The site to be covered on YigI, a medium/long-chain acyl-CoA thioesterase from Burkholderiaceae, mixes nonpolar and charged groups along one helix and a neighbouring loop. A binder has to bury the hydrocarbon without stranding the charges away from water and without a partner.

Target sequence: MTTEQERLLLRDTIEAGFRQAAFVNDVGITLADCGPGWCESTLAIAPRHLQHGGIVHAGVQATIADHTAGAAASTILEAGQHVVTAEFKINLLRAVRSERLRCRADVLKSGRSIIVVEADVFADVHGESVLVSRLNATMSVLDLA

Starting 63-residue minibinder: MKFKKSKKMSDDDKKQAARLIENIKALIKFLKKDGNDPDSPEIKRMTRLLKMTIAQAAAMLAS

Structure prediction before any mutation:
Amino acid sequence: MTTEQERLLLRDTIEAGFRQAAFVNDVGITLADCGPGWCESTLAIAPRHLQHGGIVHAGVQATIADHTAGAAASTILEAGQHVVTAEFKINLLRAVRSERLRCRADVLKSGRSIIVVEADVFADVHGESVLVSRLNATMSVLDLA
Amino acid sequence: MKFKKSKKMSDDDKKQAARLIENIKALIKFLKKDGNDPDSPEIKRMTRLLKMTIAQAAAMLAS
Repeated sequence: MTTEQERLLLRDTIEAGFRQAAFVNDVGITLADCGPGWCESTLAIAPRHLQHGGIVHAGVQATIADHTAGAAASTILEAGQHVVTAEFKINLLRAVRSERLRCRADVLKSGRSIIVVEADVFADVHGESVLVSRLNATMSVLDLA
Repeated sequence: MKFKKSKKMSDDDKKQAARLIENIKALIKFLKKDGNDPDSPEIKRMTRLLKMTIAQAAAMLAS
């Protein structure tokens, strides 16, 4: 089986996780692509995502970044493992007035019991993709048994 | 009390479930090939992927 065939099978499995995550679905976050150690997601912005002043709510950005980080970590797990977020920090770098967010998460370090992930959130500003927030997360690796 | 399984899956969810089932079949077929080394990195990765895919399919059917 080729590396690309394997990646596409993995992508179908990660996509199922996105579609079954009730809160993530209520927000409207969808998988764009993924592979070993990384994940990309998108969100079409609707009025319900805006804070009082018409800027994309910080919680929306935290949700897409945290979920995408967990998905990236999930791509490198062993059978019978899952991840939960132990902690994260998000820096909100720019006020966001956009119709779409894109998130890219990358595993920075994988250990036996923790995985460190960074997730970058982008918005389109005048036709350019601009970094609007950055999350760094520690994921705890847990056995299902 | 429920006597029957829920069938309130959307059309998109049904298509995804069918795709996961086809992927499970393909993974099982690959892993059953004669001459596979169960300790090889490829076989370990494919086994992990199979188990993840089964778990996701099961979660869909339980919802």

The binder lays two helices across the site. Its first faces target D12, E15, A16 and R19 and extends past L9 to M1. Its second runs from target E6 past L10 and T13 to Q20, also touching the stretch from I76 to A79.

All structures and binding effects described here are computed predictions, not measurements. Each mutant is compared with the baseline, the best design up to that point.

## R19→Y

R19→Y brings a large predicted loss. Binder R19 lies against target D12 and forms salt bridges with D12 and E15, whereas the mutant has no reliable pose. Tyrosine can donate a hydrogen bond but has no positive charge, which probably leaves this acidic patch poorly compensated.

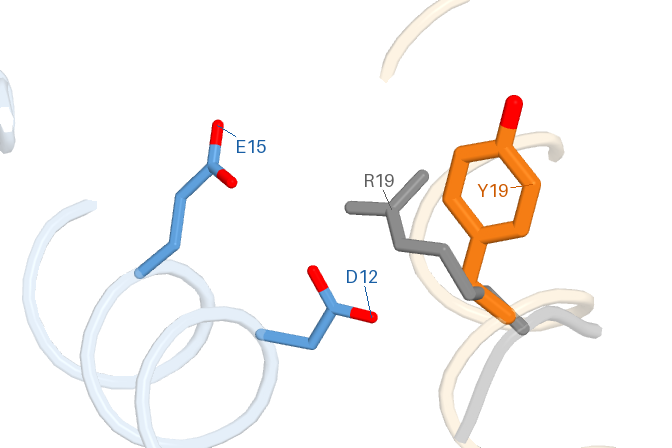
R19→Y near target D12 and E15, with the old side chain gray, the new one orange and target residues blue. Only one of the repeated predictions is pictured each time, with dashes for its possible hydrogen bonds; a bond that most other predictions lack is treated as absent in the text.

## L27→V + R45→A

With L27→V + R45→A, predicted affinity decreases sharply. In the baseline, binder L27 rests on target L9 and binder R45 pairs with target E6. Valine has less reach than leucine, and alanine cannot form a salt bridge. The mutant cannot be placed with confidence, and either swap could be responsible.

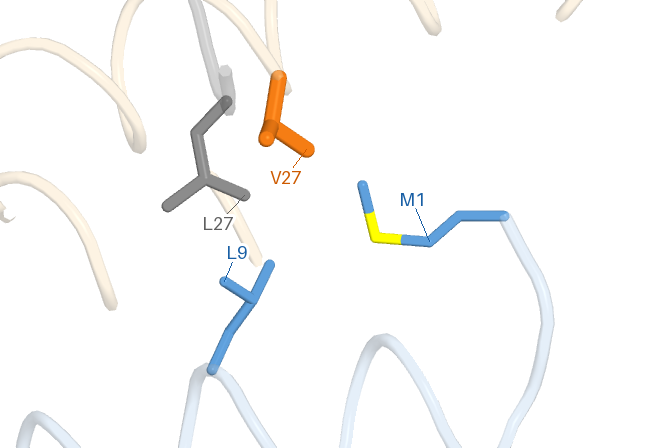
L27→V near target M1 and L9, with the mutant laid onto the baseline pose.

## R48→L

R48→L comes out behind in the prediction. Binder R48 packs against target I76, L77 and E78 and hydrogen-bonds to the L77 backbone. Leucine still touches the loop, from L77 to A79, but its side chain cannot make that bond. Nonpolar contact alone seems a poor substitute beside exposed backbone.

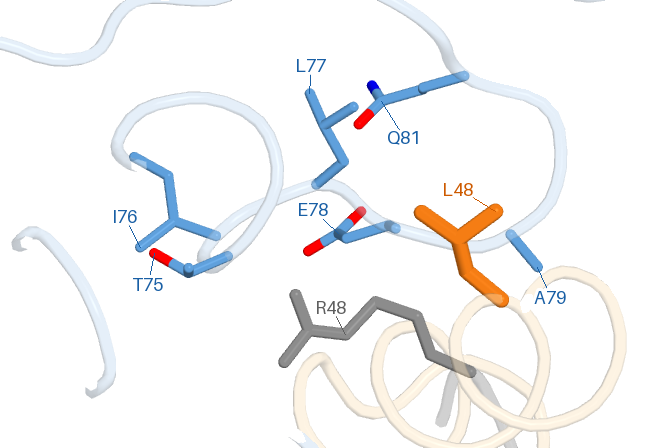
R48→L beside target T75, I76, L77, E78, A79 and Q81.

## Q16→N + Q56→L

Q16→N + Q56→L is predicted to be very damaging. Binder Q16 lies on target A16 and R19, hydrogen-bonding to the latter, while binder Q56 covers target T13 and A16 and bonds to Q20. One swap shortens an amide side chain and the other removes the amide. No dependable pose emerges to show which matters more.

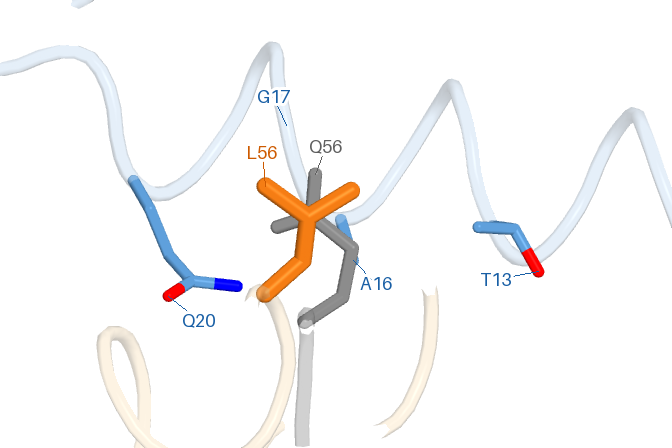
Q56→L near target T13, A16, G17 and Q20, with the mutant overlaid on the baseline pose.

## L49→Q

The predicted effect of L49→Q is strongly negative. Binder L49 nestles against target L9 and L10, and with glutamine there the model finds no convincing complex. An amide is costly to pull out of water and gains little from leucine neighbours, so this position probably needs to be hydrophobic.

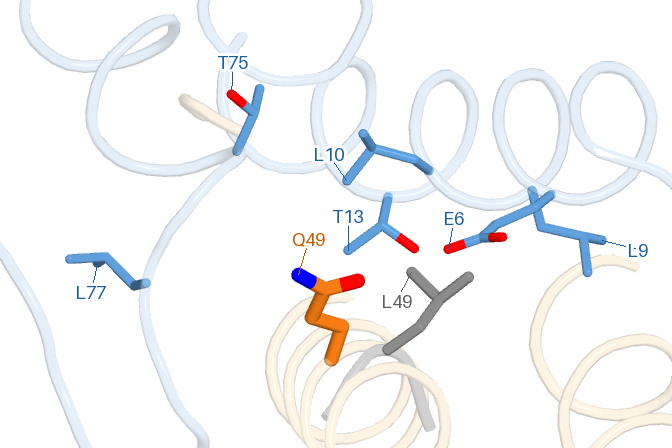
L49→Q among target E6, L9, L10, T13, T75 and L77, with the mutant laid onto the baseline pose.

## R45→G + Q56→D

R45→G + Q56→D falls far behind in the prediction, with no trustworthy pose. Glycine gives up binder R45's salt bridge to target E6 and may loosen the second helix. Aspartate puts a short, charged group where binder Q56 covered target T13 and A16. Both are plausible costs, and they cannot be separated here.

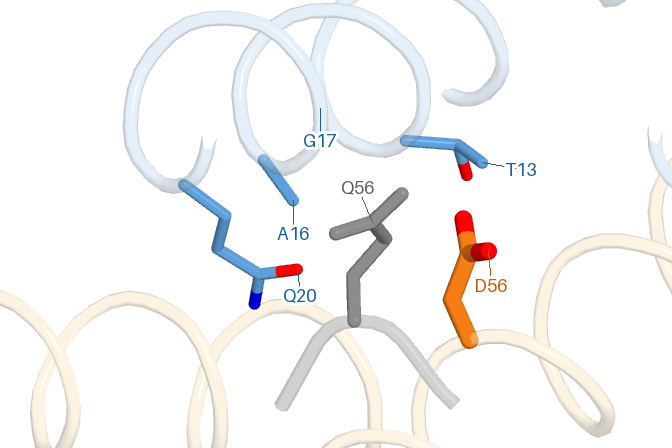
Q56→D near target T13, A16, G17 and Q20.

## Q16→L

With Q16→L, predicted affinity increases. The binder gives up glutamine's hydrogen bond to target R19, but leucine keeps the packing on A16 and R19 and extends it to target D12 and E15. Elsewhere, the backbone of binder D12 now bonds to target R19, and binder M60 touches target A16.

Charged side chains have hydrocarbon stems, and here these surround a small alanine. Leucine probably covers that surface while leaving the charged tips available. Q16→L enters the baseline.

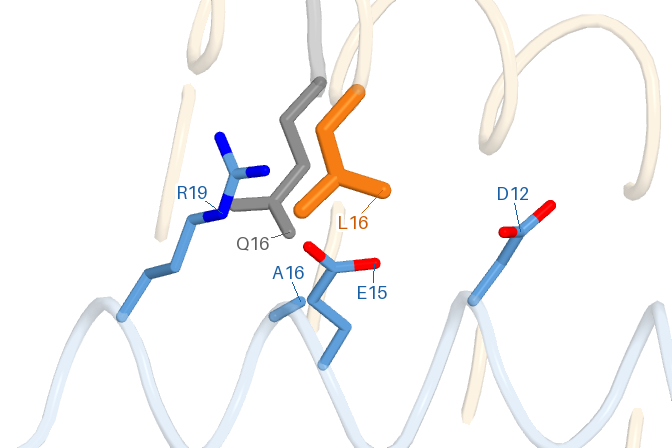
Q16→L among target D12, E15, A16 and R19.

## D12→Y + L16→G

A large predicted loss follows D12→Y + L16→G, and the binder's placement becomes uncertain. Glycine removes all of binder L16's side-chain packing around target A16 and favors a helix less. Binder D12 held target R19 through its backbone, which tyrosine retains, so the missing leucine is the likelier cause, though that is not isolated.

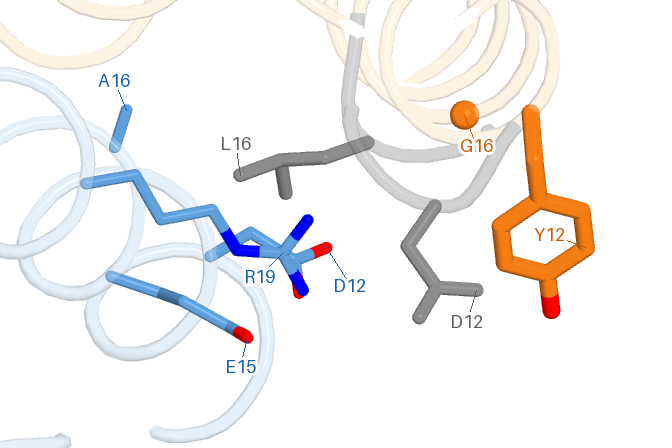
L16→G and D12→Y near target D12, E15, A16 and R19, with the mutant overlaid on the baseline pose.

## T47→V + Q56→A

T47→V + Q56→A is predicted to be tolerated, with little change, and the baseline stands. Binder position 47 has no consistent target contact with either residue. Binder A56 loses glutamine's packing on target T13 and A16 but bonds to Q20 through its backbone. The glutamine side chain thus appears dispensable. The earlier losses involving position 56 may reflect the partner swaps, or a poor fit for leucine and aspartate in particular.

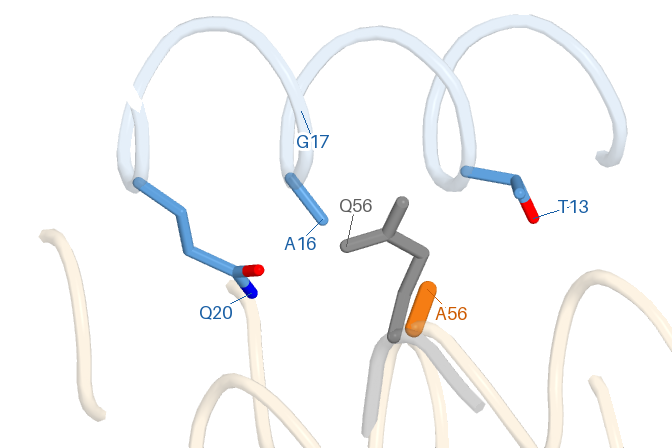
Q56→A near target T13, A16, G17 and Q20.

## L16→Y + R19→Y

Predicted affinity decreases with L16→Y + R19→Y. Binder Y16 packs on target E15, A16 and R19 and bonds to the target D12 backbone. Binder Y19 touches and hydrogen-bonds to target D12, but arginine's salt bridges are gone. Binder D12 and D13 also lose their bonds to target R19, and binder R48 its bond to the L77 backbone. Neutral hydrogen bonds apparently do not make up for the charge pairs, consistent with R19→Y alone, although Y16 may contribute.

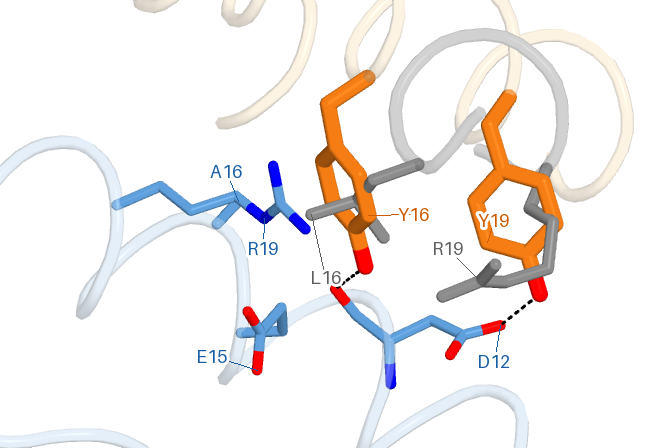
L16→Y and R19→Y beside target D12, E15, A16 and R19.

## M52→L + T53→N

M52→L + T53→N gives a predicted gain. Binder L52 packs on target T13 as methionine did. Binder T53 hydrogen-bonded to T13, whereas N53 packs against it and bonds to the backbone of target L9. Binder L49 adds contact with target E6, and binder E42 bonds to the M1 backbone while sitting near the like-charged E6. Binder R48 loses its packing on target L77 and E78.

Asparagine's reach to the backbone may seat the helix better, and leucine has less flexibility to lose than methionine, but neither can be credited alone. Both join the baseline.

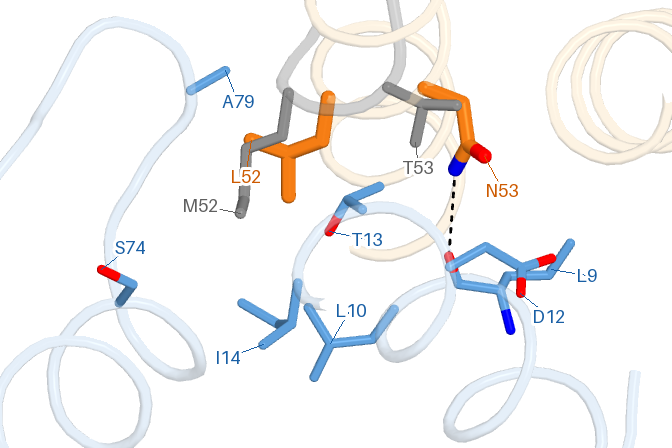
M52→L and T53→N near target L9, L10, D12, T13, I14, S74 and A79.

## R45→K

The predicted effect of R45→K is neutral, and it is not kept. Binder K45 preserves the salt bridge to target E6 and packs against it, so either cation seems to serve. Hydrogen bonds from binder E42 and Q56 to the backbones of target M1 and T13 disappear at no evident net cost.

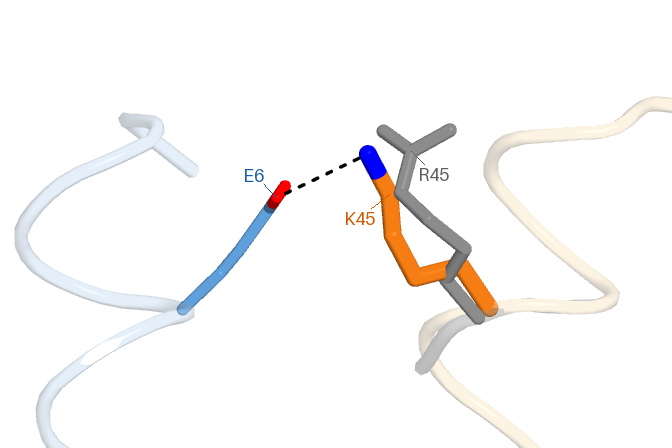
R45→K beside target E6.

## L16→F + N53→L

L16→F + N53→L is predicted to be severely damaging. Binder F16 touches the same target residues as leucine. Binder L53 packs on target L9 and T13 but cannot make asparagine's bond to the L9 backbone. Binder D12 gains a salt bridge to target R19, while binder R19 and L27 lose their packing on target D12 and L9, respectively. The bulkier ring or the missing hydrogen bond may unsettle the fit, but the contacts do not fully explain so large a loss.

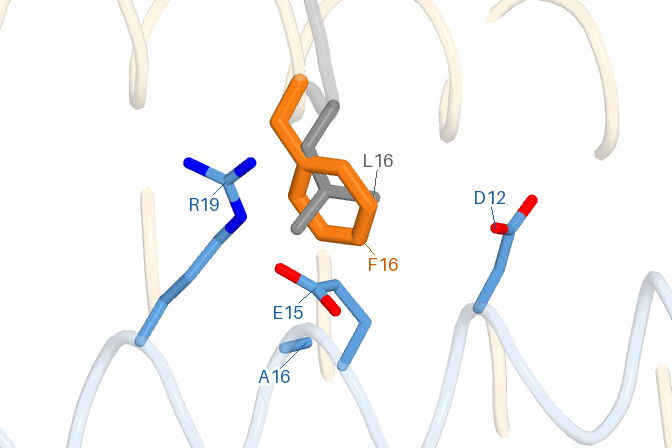
L16→F among target D12, E15, A16 and R19.

## D13→E

D13→E leaves predicted affinity about the same and is not carried forward. Binder D13 forms a salt bridge with target R19, while the longer glutamate only packs against it. This particular charge pair seems to add little, perhaps because water competes for it.

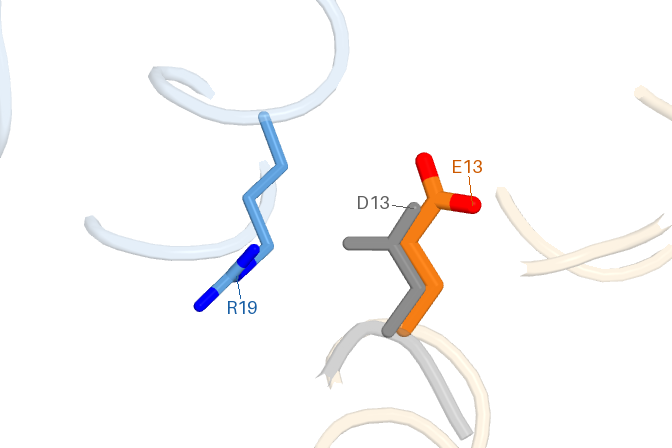
D13→E beside target R19.

## E42→K

E42→K comes out level in the prediction, so the baseline is unchanged. Binder K42 still bonds to the backbone of target M1, and the like-charge encounter with target E6 is gone. No salt bridge replaces it, and the repulsion was probably mild.

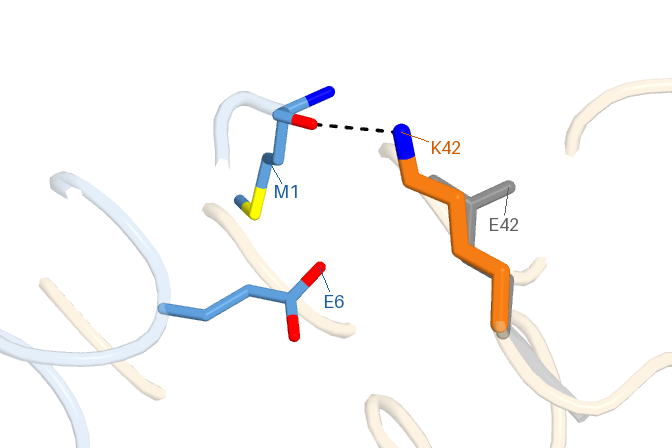
E42→K near target M1 and E6.

## N23→E

For N23→E the predicted loss is large, and no reliable pose remains. Binder N23 lies on target L9 and hydrogen-bonds to target D12. Glutamate lacks the amide's donor and would bring a negative charge up against both an aspartate and a leucine. Repulsion and the cost of burying that charge are likely explanations.

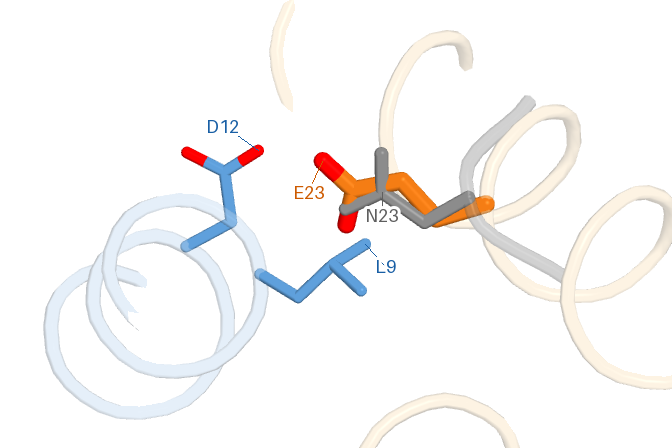
N23→E near target L9 and D12.

## R45→N

R45→N is predicted to make little difference and is not adopted. Binder N45 replaces the salt bridge to target E6 with a hydrogen bond, and binder Q56 loses its bond to the T13 backbone. A neutral polar partner appears sufficient for E6. Lost charge alone is therefore a doubtful explanation for the earlier mutants carrying alanine or glycine here.

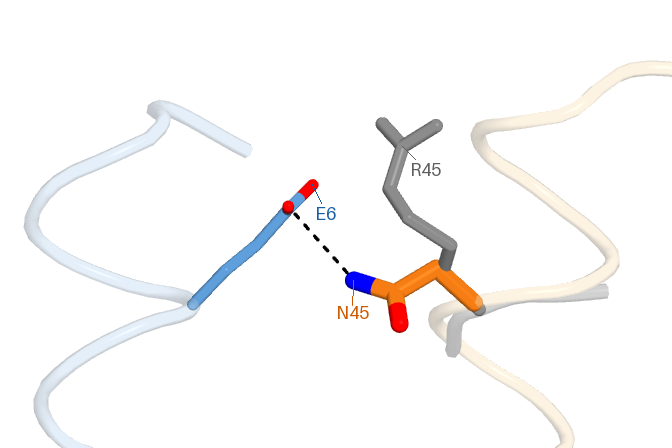
R45→N beside target E6.

## The resulting design

The best design overall carries Q16→L + M52→L + T53→N. It comes out far ahead of the start in the prediction, and its interface is modelled with confidence.

Final sequence: MKFKKSKKMSDDDKKLAARLIENIKALIKFLKKDGNDPDSPEIKRMTRLLKLNIAQAAAMLAS

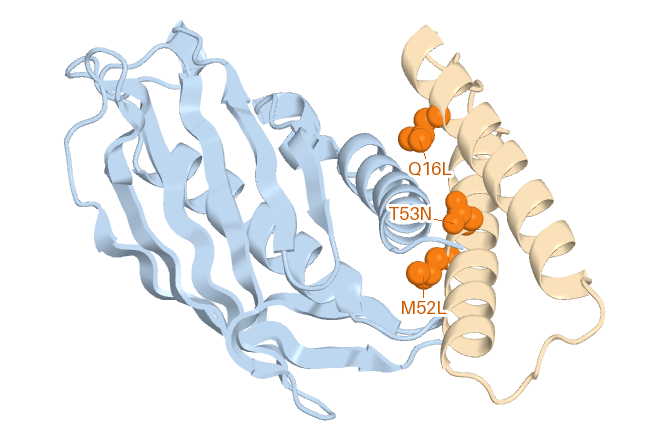
The whole final complex, with the target pale blue, the binder pale orange and side chains that differ from the start as orange spheres.

## What the target asks of a binder

The predictions favor leucine at binder position 49, against target L9 and L10, and at 16, over target A16 and the stems of its charged neighbours. Around the target's acidic D12 and E15, they favor arginine at binder 19 and a neutral hydrogen-bond donor at 23. Binder 48 does better with arginine, which reaches the loop backbone, than with leucine. Leucine at binder 52 and asparagine at 53 are favored as a pair beside target T13 and L9.

There is more freedom at binder 45, where arginine, lysine and asparagine all engage target E6. Glutamate at binder 13, lysine at 42, and valine at 47 together with alanine at 56 are also tolerated.

The predictions most clearly disfavor a polar amide at binder 49, an acid at 23 and an uncharged tyrosine at 19. Glycine or aromatic rings at 16, leucine at 53 and a shorter side chain at 27 deserve caution, though each lost only in combination with another swap.